The target is ADP-ribosylation factor GTPase-activating protein 1.

Target sequence: MASPRTRRVLKEVRTQDENNICFECRAFNPQWVSVTYGIWICLECSGKHRGLGVHLSFVRSVTMDKWKDLELEKMKAGGNAKFRQFLESQDADPCWTLHEKYNSRAAALFRDQVCWP

Starting binder: SHRIRRYIKQLVKLVDRLVKYLSEKHKYIAVEAYKRVREYNKTGDFEVLIEVLKYLTEFYYNITAENLGNPRVMRIVRRFTRILVELFNEVA

In silico complex, binder last:
Amino acid sequence: MASPRTRRVLKEVRTQDENNICFECRAFNPQWVSVTYGIWICLECSGKHRGLGVHLSFVRSVTMDKWKDLELEKMKAGGNAKFRQFLESQDADPCWTLHEKYNSRAAALFRDQVCWP
Amino acid sequence: SHRIRRYIKQLVKLVDRLVKYLSEKHKYIAVEAYKRVREYNKTGDFEVLIEVLKYLTEFYYNITAENLGNPRVMRIVRRFTRILVELFNEVA
């Protein structure tokens, strides 16, 4: 379970960077994340991300999981708006499937940026 | 809280309806969820509530993956999903 401190940090991060809506489907108030990109996603999209494999997307629950400090730093370094804007800057294909998007060079570059804030 | 217990009661009823559509190898997920729900109802222990959430979420992932092509089952799953999201919001 997330500690009180972790929940306070994540509550603050949620108010930033368009994190209050699901990155993939725009569902309101996402309770899941992909730490790999620092993005916030709903339960349904969390299942799709789990299908990508942990090497492409590491899914966490805001509520159920214990959080490491490094994972919190990745959430601060990434973000829904940051990743969306980065994909646009890399001319990412808006018609990509989920698998194509997360296997793309653009996604790989962003993972490296979140790893090295 | 009274709302948390009400949501869990609704979710358990939906597990009862859905478990027959889950493969035999995954039916243990429902068994484990029932155990934790009974323990939570007795103790109110927050750690046990987290285990309830874990098994209900695992149930959601497996029932969805196995029944994507069955719209009758998926209608029930969507109701389960809405209530599960409300439970997460209440616990958060």
């Amino acid at each position: 379970m997330a500690s009180p401190r972790t929940r306070r940090v994540l509550k603050e991060v949620r108010t930033q960077d368009e994190n209050n809506i699901c990155f993939e489907c725009r569902a309101f108030n996402p309770q899941w994340v992909s730490v790999t990109y620092g993005i916030w996603i709903c339960l349904e999209c969390s299942g799709k991300h789990r299908g990508l494999g942990v090497h492409l997307s590491f899914v966490r629950s805001v509520t159920m999981d214990k959080w490491k400090d490094l994972e919190l730093e990745k959430m601060k370094a990434g973000g829904n708006a940051k990743f969306r804007q980065f994909l646009e800057s890399q001319d990412a294909d808006p018609c990509w499937t989920l698998h194509e998007k997360y296997n793309s060079r653009a996604a790989a570059l962003f993972r490296d940026q979140v790893c090295w804030p | 809280s009274h709302r948390i217990r009400r949501y869990i009661k609704q979710l358990v009823k939906l597990v009862d309806r859905l478990v027959k559509y889950l493969s035999e190898k995954h039916k243990y997920i429902a068994v484990e969820a029932y155990k934790r729900v009974r323990e939570y109802n007795k103790t109110g222990d927050f750690e046990v509530l987290i285990e309830v959430l874990k098994y209900l979420t695992e149930f959601y992932y497996n029932i969805t993956a196995e029944n994507l092509g069955n719209p009758r089952v998926m209608r029930i799953v969507r109701r389960f999903t809405r209530i599960l999201v409300e439970l997460f919001n209440e616990v958060a």

All structures and binding outcomes here are computed predictions, not measurements.

## Variant 1: F46→W and Y60→D

Binder residues F46 and Y60, both in helix 3, rest against the target's M1 and L43, respectively. What happens with tryptophan and aspartate in their places?

Prediction: Computed binding goes down sharply, and the binder has no reliable placement on the target. Aspartate probably suits greasy L43 poorly, but either change could be responsible.

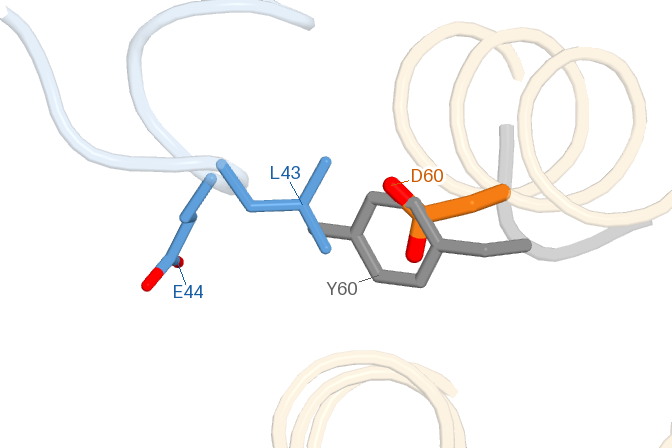
Y60→D near L43 and E44, with the old side chain gray, the new one orange and target residues blue. Throughout, dashed lines are the polar contacts of just the one model drawn; a bond that most other predictions lack is treated as absent in the text.

## Variant 2: I50→Y and E58→Q

In helix 3, I50 touches target M1 and E58 forms a salt bridge with target R50. How do a ring and a neutral amide fare?

Prediction: The modelled interface deteriorates. Y50 reaches target M1, T63 and M64, while Q58 has no lasting partner. Touching more residues does not guarantee a better fit.

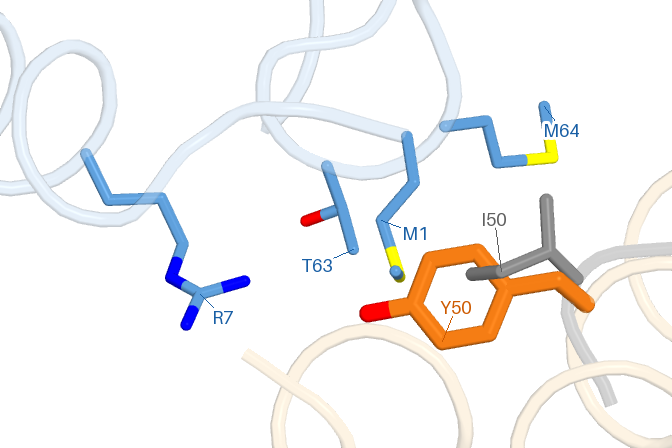
I50→Y with target M1, R7, T63 and M64.

## Variant 3: E58→A

What if only E58, the partner of target R50, changes, this time to alanine?

Prediction: Computed binding holds steady although the salt bridge is gone. The bridge seems dispensable, which casts suspicion on I50→Y in variant 2.

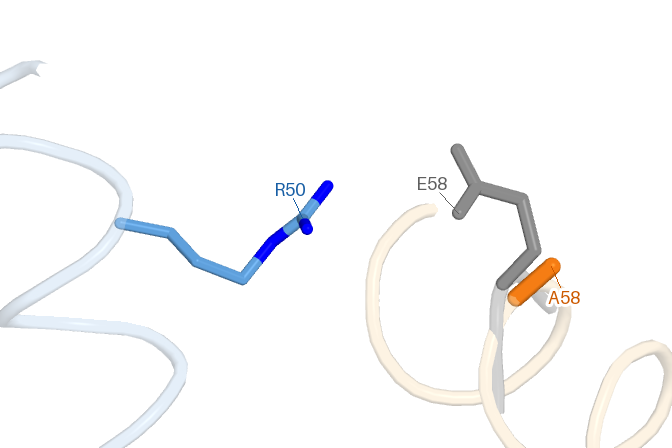
E58→A with target R50.

## Variant 4: F88→Y

F88, in helix 4, nestles against target W32 and M64. What does adding a hydroxyl do?

Prediction: The variant scores below the starting design. Y88 keeps both contacts but gains no hydrogen bond, so the longer side chain may crowd the site or bury an unpaired hydroxyl.

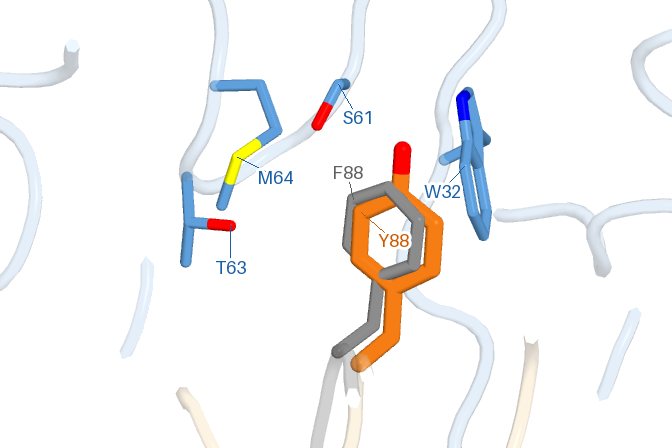
F88→Y with target W32, S61, T63 and M64.

## Variant 5: V91→L

Near the end of helix 4, V91 grazes target T63. Does a longer side chain matter?

Prediction: The modelled interface is about as good as before. L91 makes no consistent contact, suggesting a peripheral position.

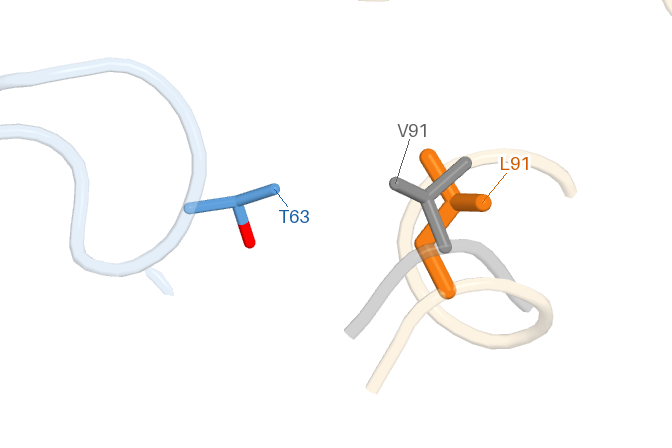
V91→L with target T63.

## Variant 6: N89→Y

N89, in helix 4, hydrogen-bonds to N29 in a target loop. How does tyrosine compare?

Prediction: Predicted affinity is essentially unchanged. Y89 bonds to the backbone of target F28 and N29 and lies against N29 and Q31, while binder V91 settles onto T63. The new contacts may merely compensate for the old bond.

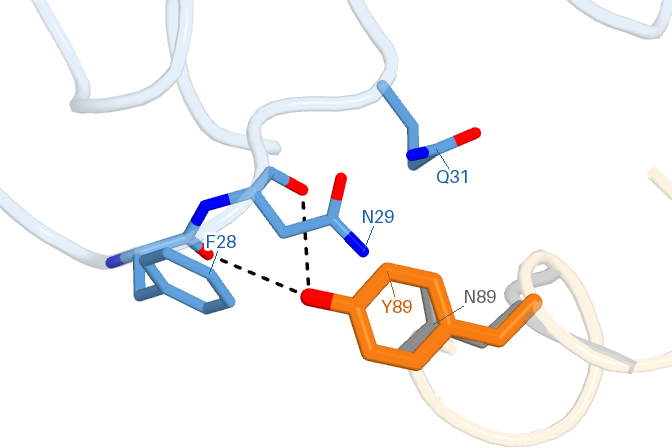
N89→Y with target F28, N29 and Q31.

## Variant 7: I50→V and L53→N

I50 and L53, in helix 3, cover target M1 and M64, respectively. What if the first shrinks and the second turns polar?

Prediction: Computed binding goes down. Both contacts persist, but binder T57 leaves M64 and N89 loses its bond to target N29. The methionines may prefer fuller nonpolar cover, though the two changes cannot be separated.

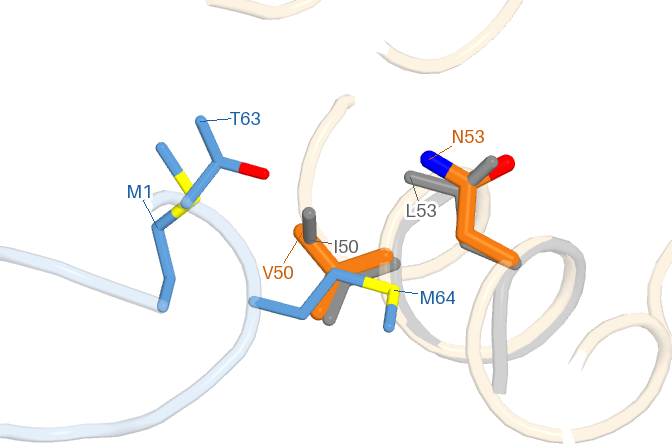
I50→V and L53→N with target M1, T63 and M64.

## Variant 8: Y61→F and T81→Y

Y61, in helix 3, lies across target L43, G47 and R50 and hydrogen-bonds to S46. T81, in helix 4, just brushes L43. What do phenylalanine and tyrosine do here?

Prediction: Predicted affinity decreases. F61 keeps only L43 and G47, while Y81 meets L43 and E44 and bonds to the E44 backbone. Binder E47 and I50 gain contacts with M1 and M64, respectively, but T57 loses M64, and Y60 and V85 lose L43. The bulky Y81 may displace its neighbours.

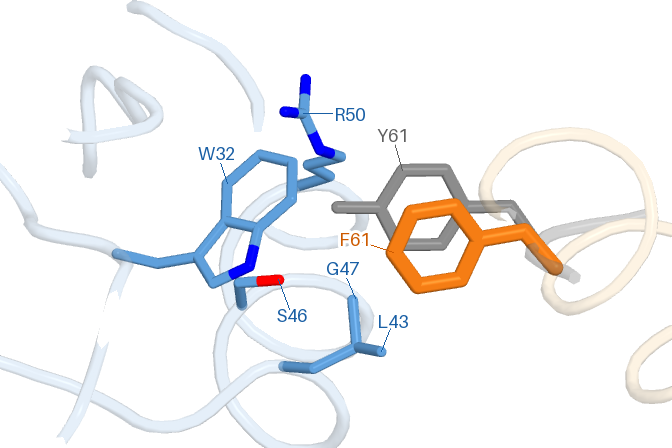
Y61→F with target W32, L43, S46, G47 and R50.

## Variant 9: L53→M

L53 leans on target M64. How does a flexible methionine behave there?

Prediction: The variant scores level with the starting design. M53 only skims M64, so tight packing here appears optional.

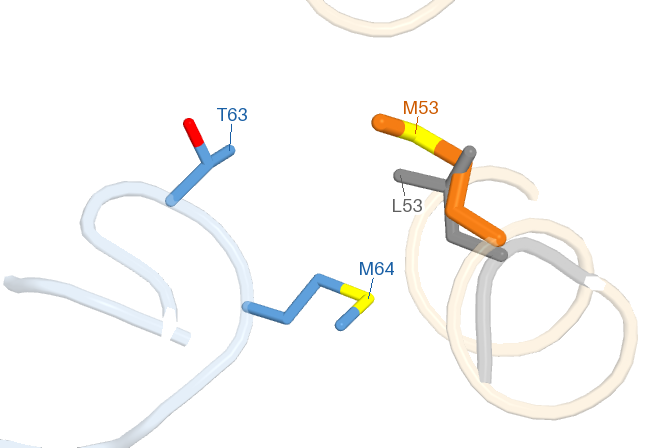
L53→M with target T63 and M64.

## Variant 10: Y61→F

What happens if the only change is removing Y61's hydroxyl, which bonds to target S46?

Prediction: Computed binding hardly moves. F61 still covers target L43, G47 and R50, and binder E47 picks up M1. The hydrogen bond looks expendable, pointing to T81→Y, or the combination, as the trouble in variant 8.

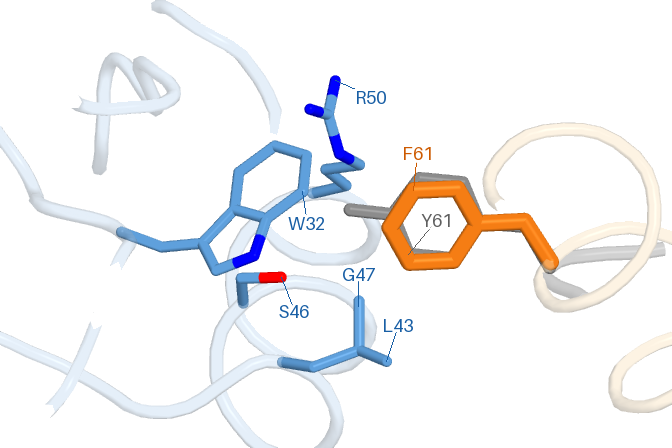
Y61→F with target W32, L43, S46, G47 and R50.

## Variant 11: F88→H

Back at F88, which sits against target W32 and M64, what does a smaller, polar ring do?

Prediction: The modelled interface improves, making this the best design so far and the base for the next variant. H88 keeps both contacts and adds a hydrogen bond to target T63. Unlike tyrosine, histidine seems to supply a polar atom at a useful distance.

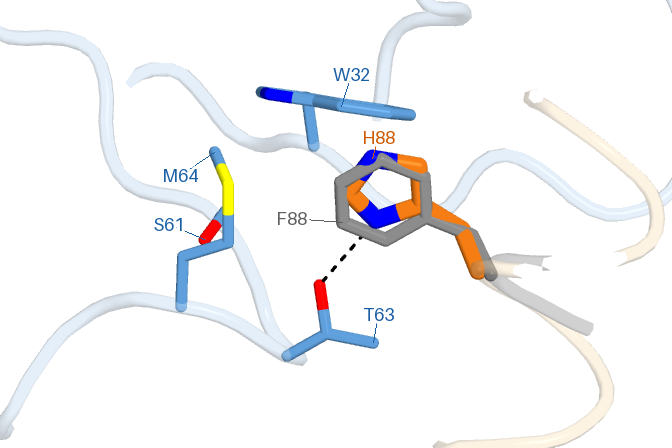
F88→H with target W32, S61, T63 and M64.

## Variant 12: K54→N and Y60→Q

In helix 3, K54 lies along target M64 and Y60 against L43. How do two amides fare?

Prediction: Predicted affinity decreases steeply. N54 scarcely reaches M64, although Q60 still touches L43. Binder T81 gains target E44, but Y61 loses L43 and its bond to S46, and N89 loses a bond to Q31. Either shorter side chain could be loosening the fit.

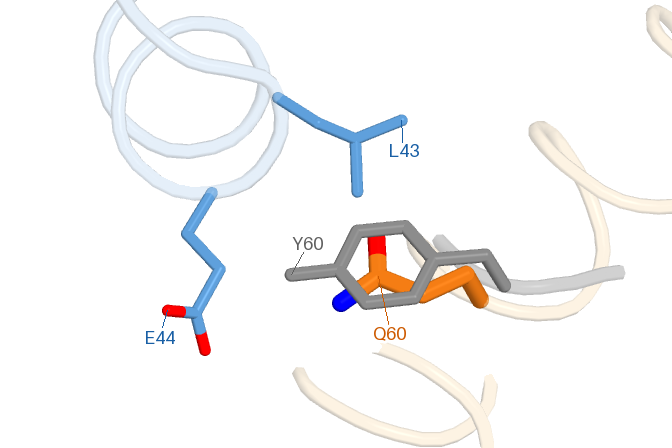
Y60→Q with target L43 and E44.

## Variant 13: F46→Y

F46 contacts M1, at the start of the target chain. What does a hydroxyl do on this ring?

Prediction: Computed binding goes up, and Y46 joins H88 in the best design so far. The ring stays on M1 and gains a hydrogen bond to target R7, a plausible source of the improvement.

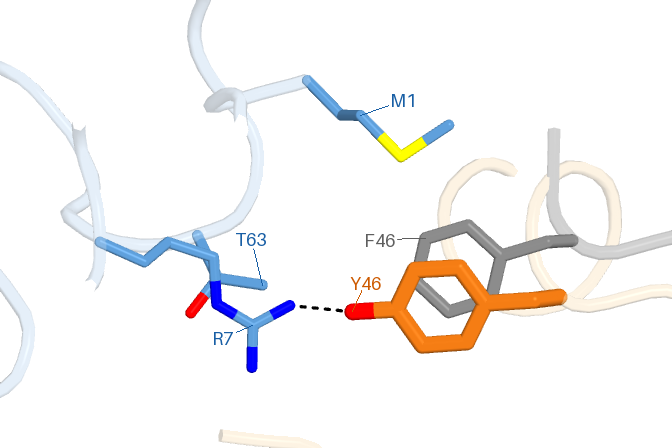
F46→Y with target M1, R7 and T63.

## Variant 14: K25→E

K25, in helix 2, has no regular contact with the target. Does reversing its charge matter?

Prediction: Predicted affinity stays much the same. E25 also makes no steady contact and is probably too distant to count.

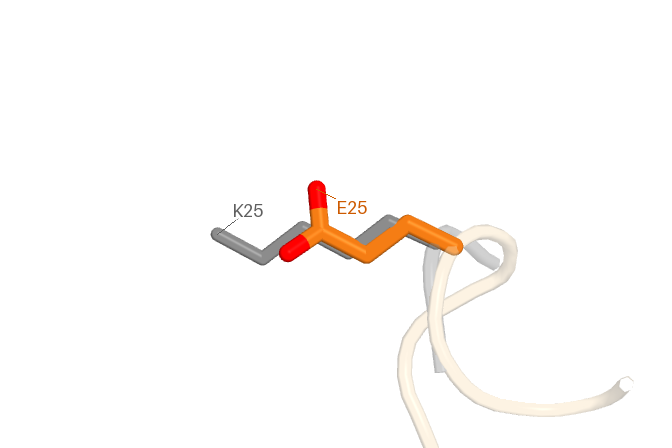
K25→E, with no target residue near enough to be drawn.

## Variant 15: L84→I

L84, in helix 4, presses on target L43. How does its isomer compare?

Prediction: The variant scores below the best design so far. I84 hardly touches L43, probably because branching closer to the backbone puts its bulk in a different place.

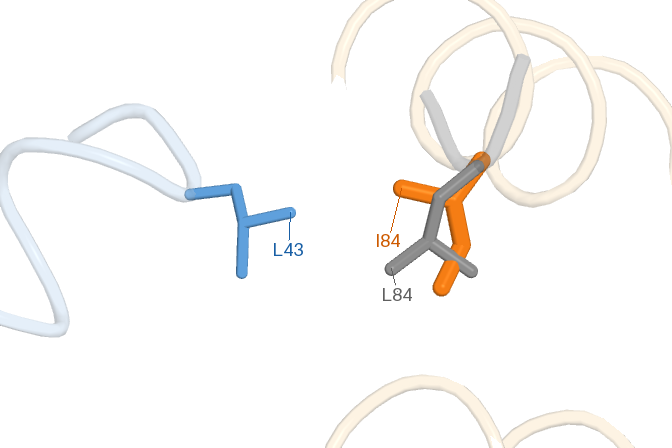
L84→I with target L43.

## Variant 16: Y60→F

Y60 now rests on target L43 and E44. What follows from removing its hydroxyl?

Prediction: The modelled interface deteriorates severely. F60 touches the same two residues, so the contacts do not explain the drop. With only this change made, the hydroxyl appears important, and losing it may also have hurt variants 1 and 12.

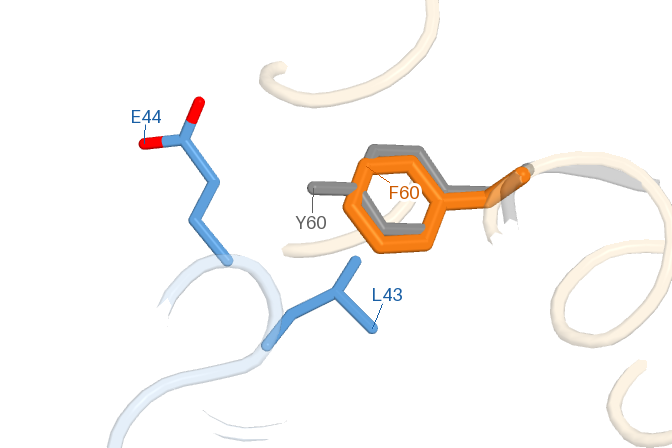
Y60→F with target L43 and E44.

## Variant 17: A92→L

A92, in the loop ending the binder, lightly touches target R7, Q31 and T63. What does a larger side chain do?

Prediction: Computed binding goes down a long way. L92 lodges against Q31 and T63, while binder L53 and H88 both lose M64. The added bulk may prop the binder away from that methionine.

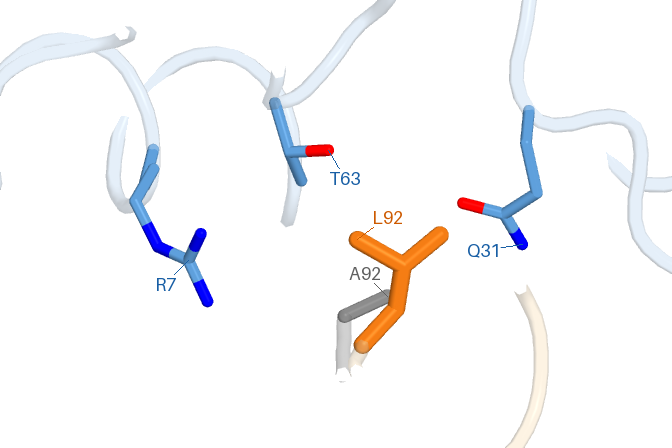
A92→L with target R7, Q31 and T63.

## Variant 18: Y34→K and T81→L

Y34, in helix 2, has no stable target contact, and T81 only grazes target L43 and E44. How do lysine and leucine fare?

Prediction: Predicted affinity increases, and both changes enter the best design so far. K34 stays clear of the target, while L81 fits against L43 and E44. Leucine may fill the gap without tyrosine's bulk, though neither change is tested alone.

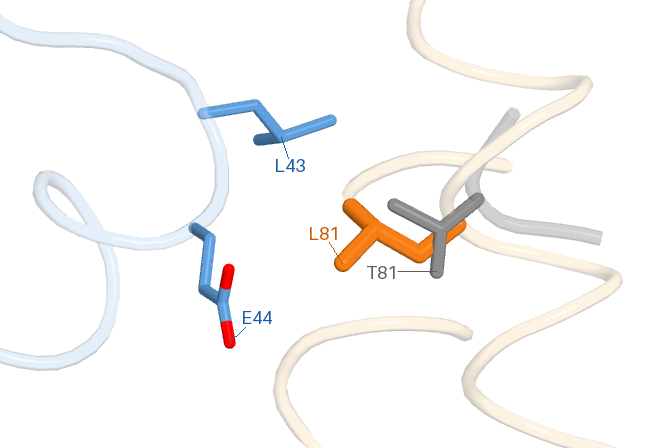
T81→L with target L43 and E44.

## Variant 19: Y61→R

Y61 spans target L43, G47 and R50 and bonds to S46. What happens with arginine?

Prediction: The variant scores below the best design so far. R61 keeps the S46 bond and touches R50, but gives up L43 and G47. Lost ring packing and the two neighbouring positive charges are likely causes.

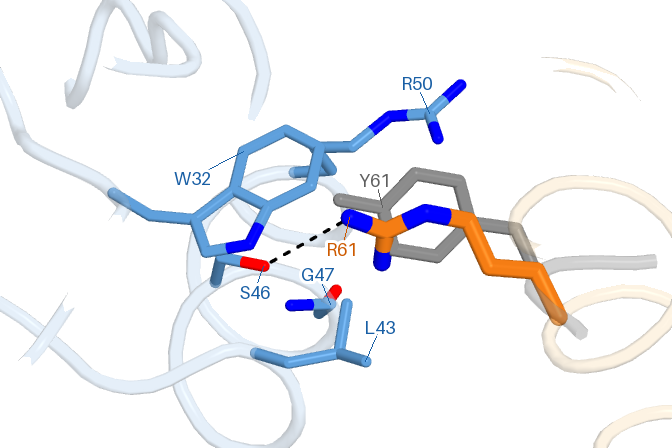
Y61→R with target W32, L43, S46, G47 and R50.

## The final design

The best design overall is variant 18, carrying Y34→K, F46→Y, T81→L and F88→H. It scores far above the start, and its interface is predicted with confidence.

Final binder: SHRIRRYIKQLVKLVDRLVKYLSEKHKYIAVEAKKRVREYNKTGDYEVLIEVLKYLTEFYYNITAENLGNPRVMRIVRRFLRILVELHNEVA

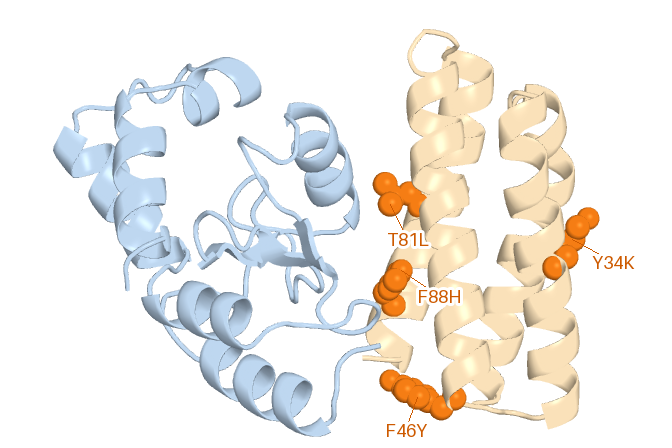
The whole complex, with the target pale blue, the binder pale orange and side chains that differ from the start as orange spheres.

## What this target wants

The predictions favor a binder whose helices 3 and 4 cover two nonpolar patches. Around target L43, binder Y60, Y61, L81, L84 and V85 carry the interface. The preferred side chains are tyrosine at 60, an aromatic ring at 61, and leucine at 84 and probably 81.

At target M1, W32 and M64, the contacts come from binder Y46, E47, I50, L53, K54, T57 and H88. The predictions favor tyrosine at 46, histidine at 88 and, less certainly, keeping I50, K54 and a nonpolar residue at 53. The hydrogen bonds from Y46 and H88 appear when those residues are introduced but not among the final design's contacts, so their role is uncertain.

The changes to avoid, by these predictions, are replacing Y60, putting isoleucine at 84 or tyrosine at 88, adding bulk at 92, and placing a positive charge at 61 beside target R50. Binder positions 25, 58, 89 and 91 look more forgiving.